# A minibinder on the acidic face of an acyl carrier protein

The starting design is an 89-residue minibinder that lays two helices against acyl carrier protein from Enterococcaceae. All structures and outcomes here are computed rather than measured, so read every binding effect as a prediction.

Target sequence: MTREEVLQKVAKIISNHFDIEADQVTDQLNIKDDLNADSISVMEFVLELEDEFGTEISDEDAEKIETVGAAVDYIVSNS

Starting binder sequence: SAKAEAGMLDLMEKIRRKLGRVVAKFREGEMSREEALEALRGLRRFLYEILDQFKDAKDKEFRELVRREANKVLGEVERAIAAVEAAPQ

Structure prediction before any mutation:
């Protein structure tokens, strides 16, 4: 799966969980700050990523995933 | 509201799916005991956070649904922790 394909899937997941269109999702988008997401919403997003990509994201690694680009890079590196 | 309740039930199912994946990976040797316990204890902390955030929710039916469903899943997580701790290896 290419980085672009991963980004497209992540953007779709974000648009389903937050009030933003998939085509407005960029690498630089800060998931907590730009989406005004609370900690529970962020963890639900992480759970959905794990389901979609078949990977387990530790709590420590989830804390490092601050932007959409970081999430995409993590998934590409671990799939 | 009915939408909020459906969202919470969906969240509980996502937690249960992760619980199942962690236990399966541990049994298959794809996760160490330490890694599995860390993941399960993380789910336990998340469930306590959910319970705490909604303990004083004004919608009584939603508050009671969260209390009931999160505690049910918490029991499943606690049993999984005990099973992983007791497993040979």
């Amino acid at each position: 799966m290419t980085r672009e394909e991963v980004l497209q899937k992540v953007a779709k997941i974000i648009s389903n969980h937050f009030d933003i269109e998939a085509d407005q999702v960029t690498d630089q988008l800060n998931i907590k700050d730009d989406l005004n997401a609370d900690s529970i919403s962020v963890m639900e997003f992480v759970l959905e990523l794990e389901d979609e990509f078949g990977t387990e994201i530790s709590d420590e690694d989830a804390e490092k995933i601050e932007t959409v680009g970081a999430a995409v890079d993590y998934i590409v590196s671990n799939s | 509201s009915a939408k909020a309740e459906a969202g919470m039930l969906d969240l509980m199912e996502k937690i249960r799916r992760k619980l199942g994946r962690v236990v399966a990976k541990f049994r298959e040797g794809e996760m160490s005991r330490e890694e599995a316990l860390e993941a399960l204890r993380g789910l336990r902390r998340f469930l306590y956070e959910i319970l705490d955030q909604f303990k004083d929710a004004k919608d009584k039916e939603f508050r009671e649904l969260v209390r009931r469903e999160a505690n049910k899943v918490l029991g499943e997580v606690e049993r999984a922790i005990a099973a992983v701790e007791a497993a040979p290896q």

Binder helix 1 presents Lys14, Arg17, Lys18, Arg21 and Lys25 to an acidic stretch of the target: Glu44, Glu48, Glu50, Asp51 and Glu56. On binder helix 2, Phe46 lies against the target's Ile40, Met43 and Leu47, with Glu49, Ile50 and Gln53 also meeting that Ile40, while Arg45 pairs with target Asp59. Each variant below changes the binder and is compared with the working design, meaning the best one so far.

## The inward faces of the two helices

F46I+E49Q is strongly disfavored by the calculation. In the working design, binder Phe46 covers the target's nonpolar patch and Glu49 hydrogen-bonds to target Ser39. The variant has no reliable placement, so its new contacts are unknown. Losing the broad aromatic ring is a plausible cause, but this pair cannot separate the two changes.

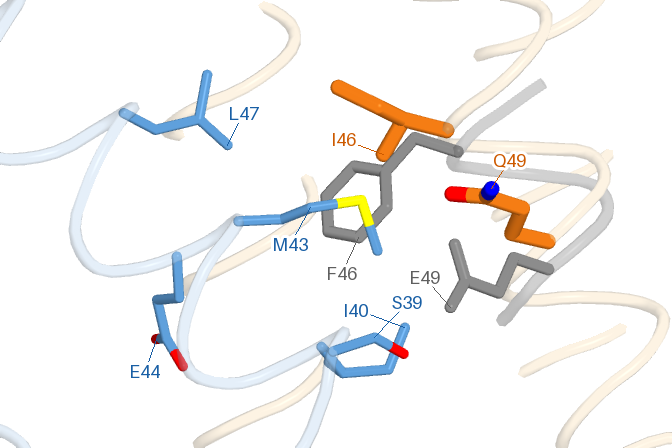
F46I+E49Q near target Ser39, Ile40, Met43 and Leu47, with old side chains in gray, new ones in orange and target residues in blue. In every panel, a dashed line is a polar contact in that particular model; a bond that most other predictions lack is treated as absent in the text.

With K18T, predicted affinity decreases sharply. Binder Lys18 rests on target Leu47 and Glu50 and forms a salt bridge with the latter, using both its hydrocarbon stem and its charged tip. Threonine has neither the reach nor the charge, which may be why the model cannot settle on a binding position.

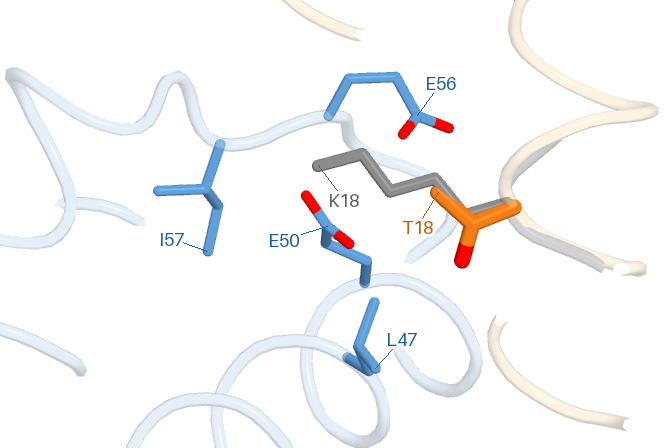
K18T laid onto the earlier design's pose, with target Leu47, Glu50 and Glu56.

L11I+F54M is expected to be a weaker binder. Binder Ile11 sits against target Glu44 as leucine does, and Met54 only grazes target Ile40, like the phenylalanine it replaces. Binder Gln53 even gains a hydrogen bond to target Ser39, so the contacts do not explain the decline.

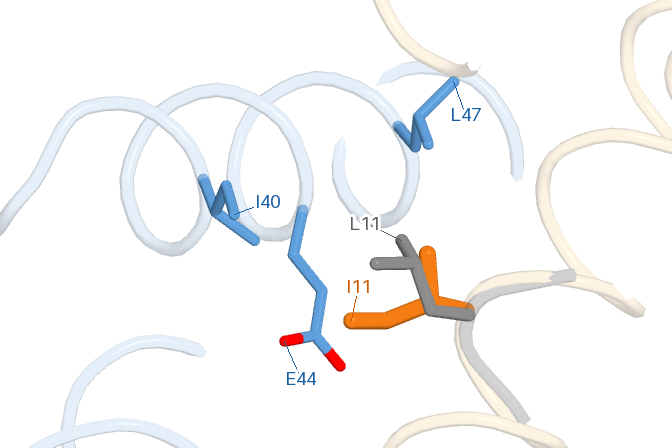
L11I beside target Ile40, Glu44 and Leu47.

For I50V, predicted binding is much weaker. Valine still touches target Ile40, but is a methylene smaller, and over on helix 1, binder Arg17 stops packing against target Asp51. Perhaps the smaller side chain lets the whole binder sit a little differently. Even a conservative change can be costly.

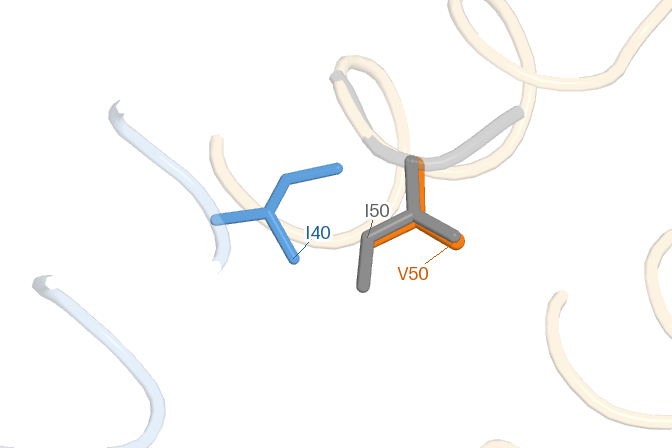
I50V next to target Ile40.

R21Y is predicted to be highly deleterious. Binder Arg21 forms salt bridges with target Glu50, Asp51 and Glu56, and the tyrosine variant yields no trustworthy complex. A neutral ring is probably a poor substitute for a positive group amid these carboxylates. The starting design remains the working design.

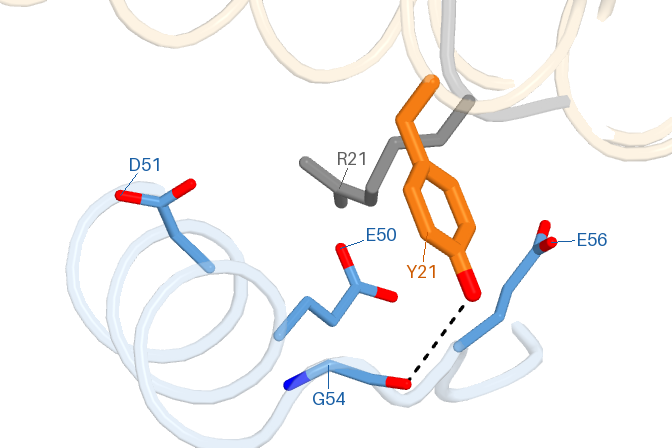
R21Y among target Glu50, Asp51 and Glu56.

## Helix 2 and the surface around target Ile40

L43A+E49I is strongly favored by the calculation. Binder position 43 makes no lasting target contact as either leucine or alanine. At position 49, isoleucine gives up the hydrogen bond to target Ser39, keeps the contact with Ile40 and adds Met43. On helix 1, binder Lys18 trades its packing on target Glu50 for an added salt bridge to Glu56, and binder Val22 now meets Glu56 too.

Replacing a negative charge with a nonpolar group makes sense over a hydrophobic patch on an acidic protein. Still, L43A could act through the binder's own packing, so the credit belongs to the pair. Both changes enter the working design.

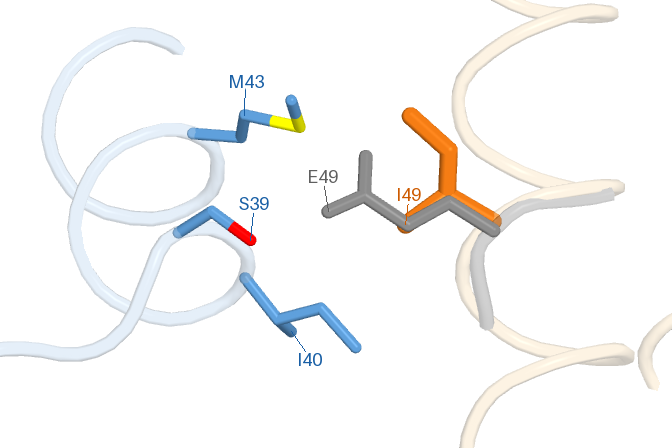
E49I with target Ser39, Ile40 and Met43.

Predicted affinity decreases steeply with R45F+Q53K. Binder Lys53 keeps glutamine's contact with target Ile40 and adds a salt bridge to Asp38. However, Phe45 loses arginine's salt bridge to target Asp59 and finds no steady partner. That loss may outweigh the gain, though neither change is tested alone.

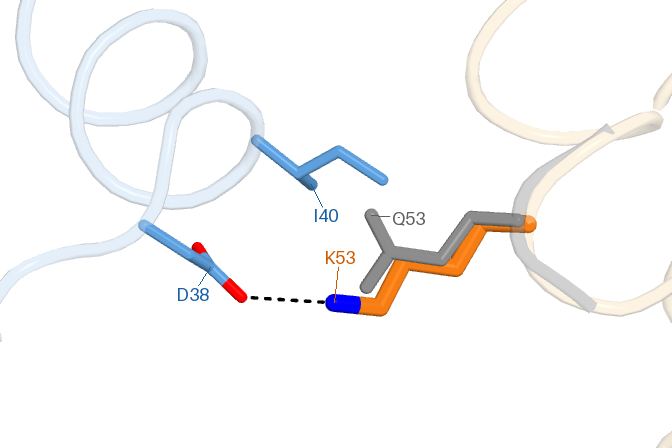
Q53K near target Asp38 and Ile40.

R17S+I50S is expected to be a far weaker binder. It removes binder Arg17, the salt-bridge partner of target Asp51, and puts a small polar group where Ile50 meets target Ile40. No dependable pose emerges. Either change could be responsible, and the result fits the earlier cost of shrinking position 50.

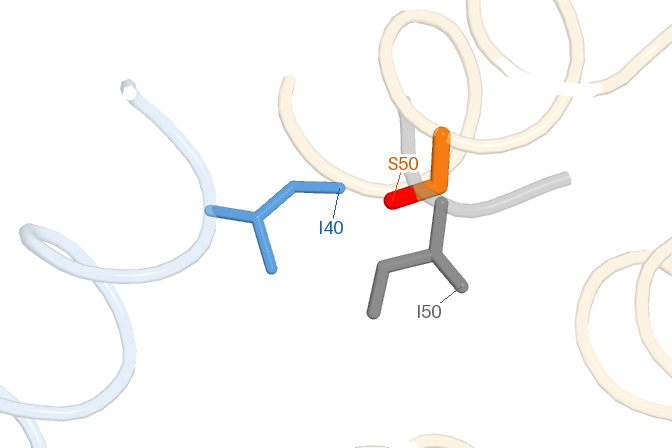
I50S beside target Ile40.

The calculation heavily disfavors F46V. Where binder Phe46 spans target Ile40, Met43 and Leu47, valine reaches only Met43. Binder Ile49 and Ile50 both lose target Ile40, and Arg21 no longer packs on target Glu56. A new contact between binder Ile15 and target Leu47 does not compensate. This single change suggests that the large ring seats the surrounding interface, consistent with the earlier variant containing F46I.

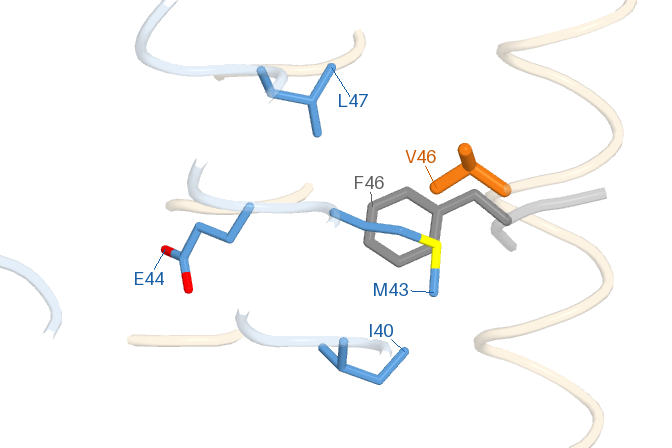
F46V facing target Ile40, Met43, Glu44 and Leu47.

## The target's Glu50 to Glu56 stretch and the binder's periphery

R21E makes predicted binding much weaker. Binder Arg21 both packs against and pairs with target Glu50, Asp51 and Glu56, whereas the glutamate variant cannot be placed with confidence. Repulsion is the natural inference, although the tyrosine result suggests that losing arginine is damaging even without a charge reversal.

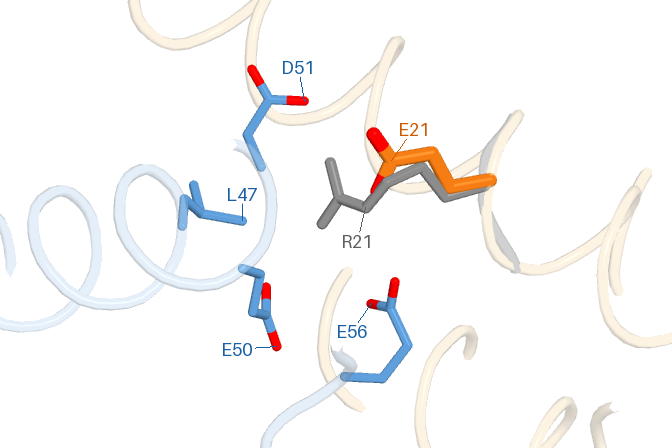
R21E superimposed on the earlier design's pose, with target Glu50, Asp51 and Glu56.

R44E is predicted to be neutral. Neither arginine nor glutamate at binder position 44 holds a contact with the target. The same reversal that is so costly at position 21 passes unnoticed here, suggesting that location matters more than net charge. The working design keeps Arg44.

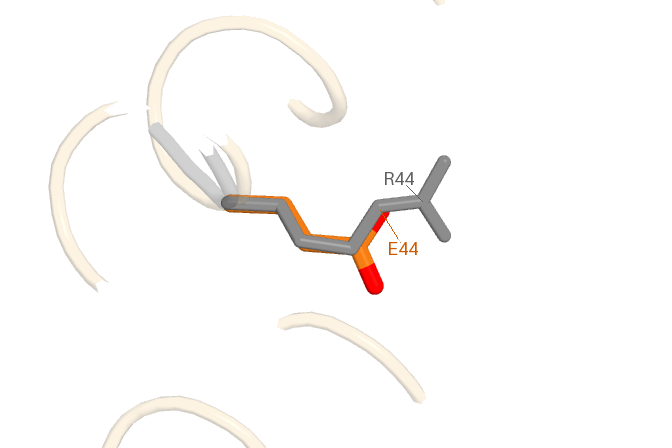
R44E, with no target residue close enough to be drawn.

With K18R, predicted affinity decreases substantially. Arginine keeps the contact with target Leu47 and the salt bridge to Glu50, but misses lysine's bridge to Glu56. Binder Lys14 also loses its bridge to target Glu44, and Arg21 its packing on target Asp51. Binder Asp10 moves away from the like charge of target Glu44, to no net benefit. The bulkier guanidinium group may displace helix 1, so positive charge alone seems insufficient here.

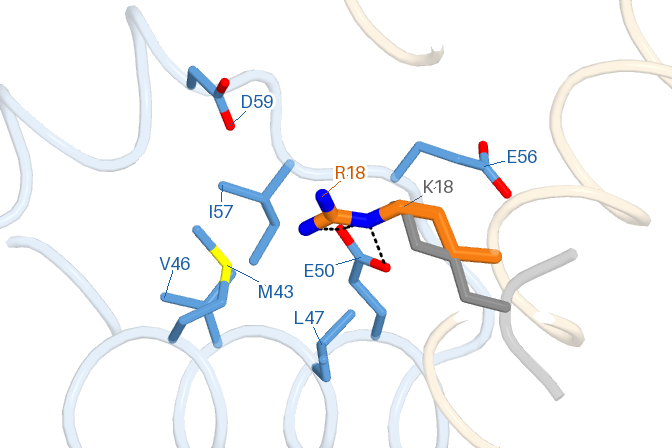
K18R with target Leu47, Glu50, Glu56 and neighboring residues.

V22A is disfavored by the calculation. Binder Val22 leans on target Glu56, which alanine hardly reaches. Binder Arg21 also loses its packing on that glutamate, and Lys25 its salt bridge to it. Valine probably helps hold the glutamate where its charged partners can engage it.

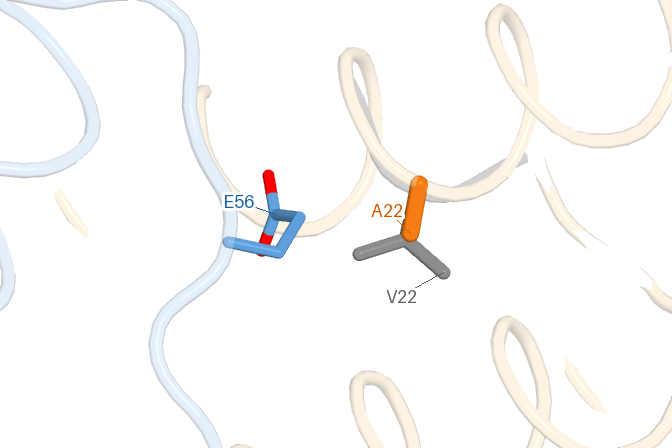
V22A next to target Glu56.

Predicted binding is weaker for K25N+Q53N. In the working design, binder Lys25 hydrogen-bonds to the backbone of target Gly54 and both packs and pairs with Glu56. The short, neutral Asn25 only brushes Glu56, and binder Arg21 and Val22 lose their packing on it as well. Binder Asn53 retains target Ile40, so the contacts point toward position 25 without isolating it.

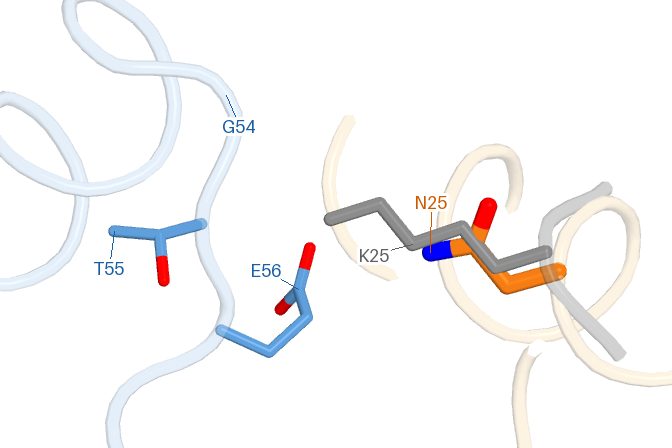
K25N near target Gly54, Thr55 and Glu56.

## From target Asp38 across to the acidic face

K18Y+Q53I is predicted to be severely deleterious. It replaces binder Lys18, which bridges target Glu50 and Glu56, and Gln53, which rests on target Ile40. The model finds no convincing arrangement for the complex. The earlier single changes at position 18 make tyrosine a likely culprit, while the effect of Ile53 stays unknown.

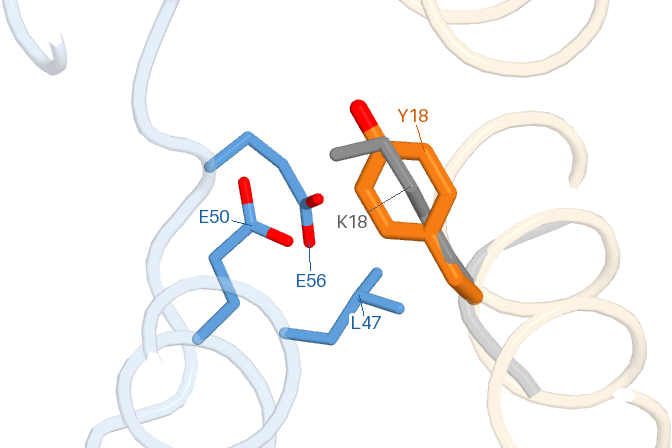
K18Y laid onto the earlier design's pose, with target Leu47, Glu50 and Glu56.

With Q53R, predicted affinity increases. Binder Arg53 preserves glutamine's packing on target Ile40 and adds a salt bridge to Asp38. A long stem with a positive tip suits a spot where a nonpolar residue borders an acidic one. Lysine makes the same contacts in R45F+Q53K, which strengthens the suspicion that R45F is the problem there. Q53R joins L43A+E49I in the working design.

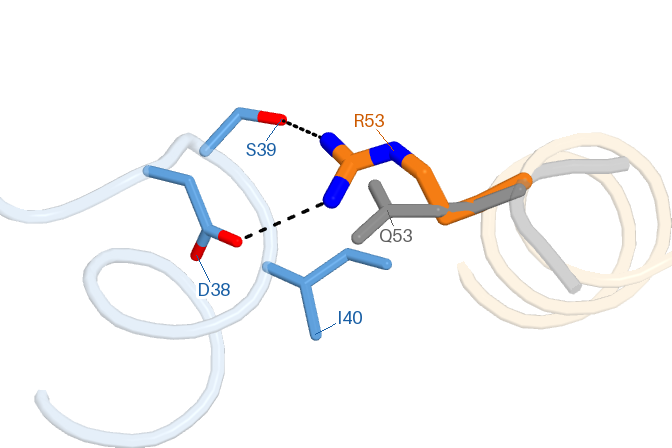
Q53R with target Asp38, Ser39 and Ile40.

R17L+I49V is expected to be a weaker binder. Binder Leu17 has no steady contact where arginine packs and pairs with target Asp51. Val49 keeps target Ile40 but, unlike isoleucine, falls short of Met43. Each change removes an interaction, and their shares of the decline cannot be separated.

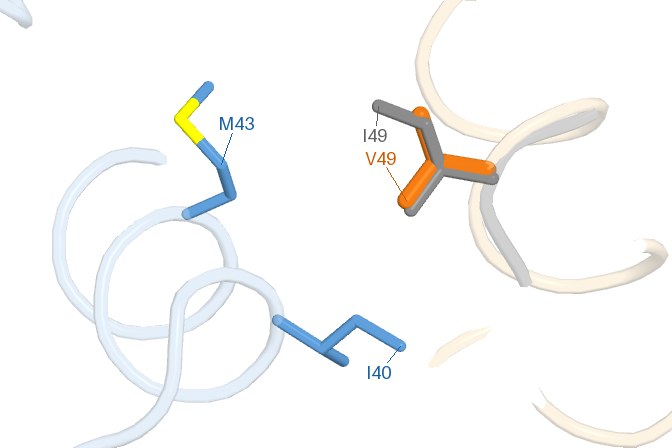
I49V beside target Ile40 and Met43.

For L11Y+K14R, predicted binding is far weaker. Binder Leu11 sits on target Glu44, while Lys14 lies along target Glu44, Leu47 and Glu48 and forms salt bridges with the glutamates. The variant's position on the target is uncertain. Both replacements are bulkier, so crowding is possible, but there are no reliable contacts to confirm it.

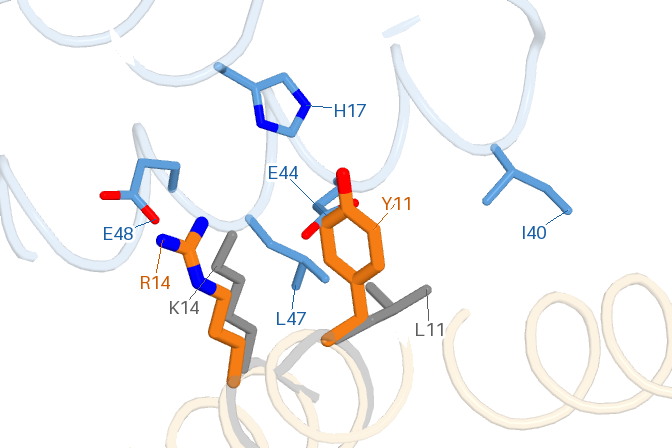
L11Y+K14R superimposed on the earlier design's pose, with target Glu44, Leu47, Glu48 and nearby residues.

R21H is strongly disfavored by the calculation. As with tyrosine and glutamate at this binder position, no credible pose results. Histidine is shorter than arginine and mostly uncharged at neutral pH, so it probably cannot sustain the salt bridges to target Glu50, Asp51 and Glu56.

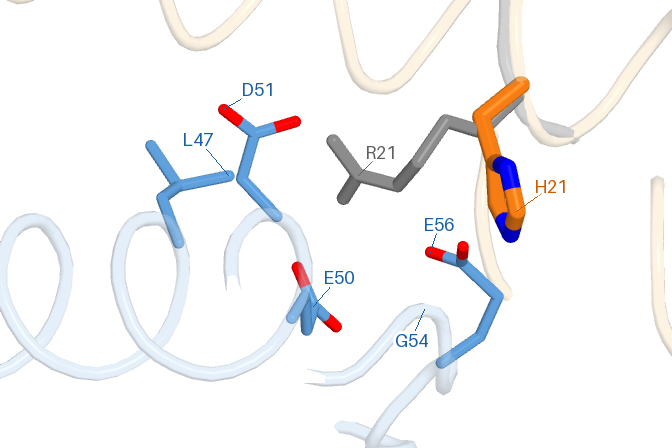
R21H laid onto the earlier design's pose, with target Glu50, Asp51 and Glu56.

## The complex as a whole

The best design overall carries L43A+E49I+Q53R. It is expected to be a much stronger binder than the starting design, and its interface is modeled with confidence.

Final binder sequence: SAKAEAGMLDLMEKIRRKLGRVVAKFREGEMSREEALEALRGARRFLYIILDRFKDAKDKEFRELVRREANKVLGEVERAIAAVEAAPQ

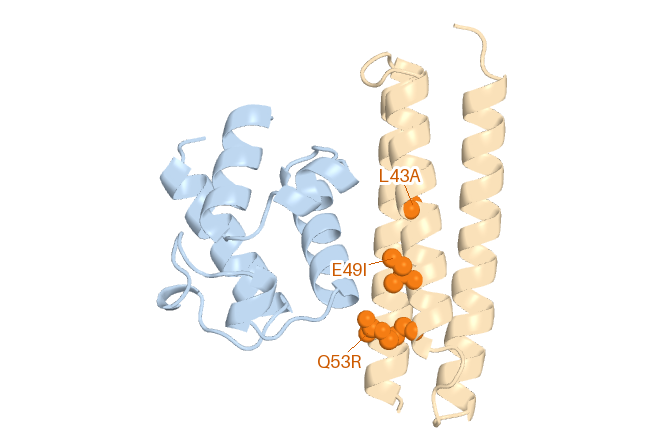
The whole final complex, with the target in pale blue, the binder in pale orange and side chains that differ from the start as orange spheres.

## What this target wants from a binder

The predictions favor full nonpolar coverage of target Ile40, Met43 and Leu47. On the binder, that means a large aromatic ring at position 46, isoleucine at 50 and isoleucine at 49, the last supported together with Ala43. Beside this patch, they favor Arg53 reaching target Asp38, and less directly Arg45 pairing with target Asp59.

Along the acidic face, the predictions favor long, positive side chains. The clearest cases are binder Lys18 and Arg21, which engage the cluster of target Glu50, Asp51 and Glu56, with binder Val22 packing alongside. Binder Lys14, Arg17 and Lys25 fit the same pattern, as does keeping Leu11, though their evidence comes only from paired changes.

The calculations argue against shrinking the nonpolar side chains at binder positions 22, 46 and 50, placing neutral or acidic residues in the acidic cluster, and assuming that arginine can stand in for lysine. A charge reversal is tolerated at binder position 44, which has no steady contact with the target.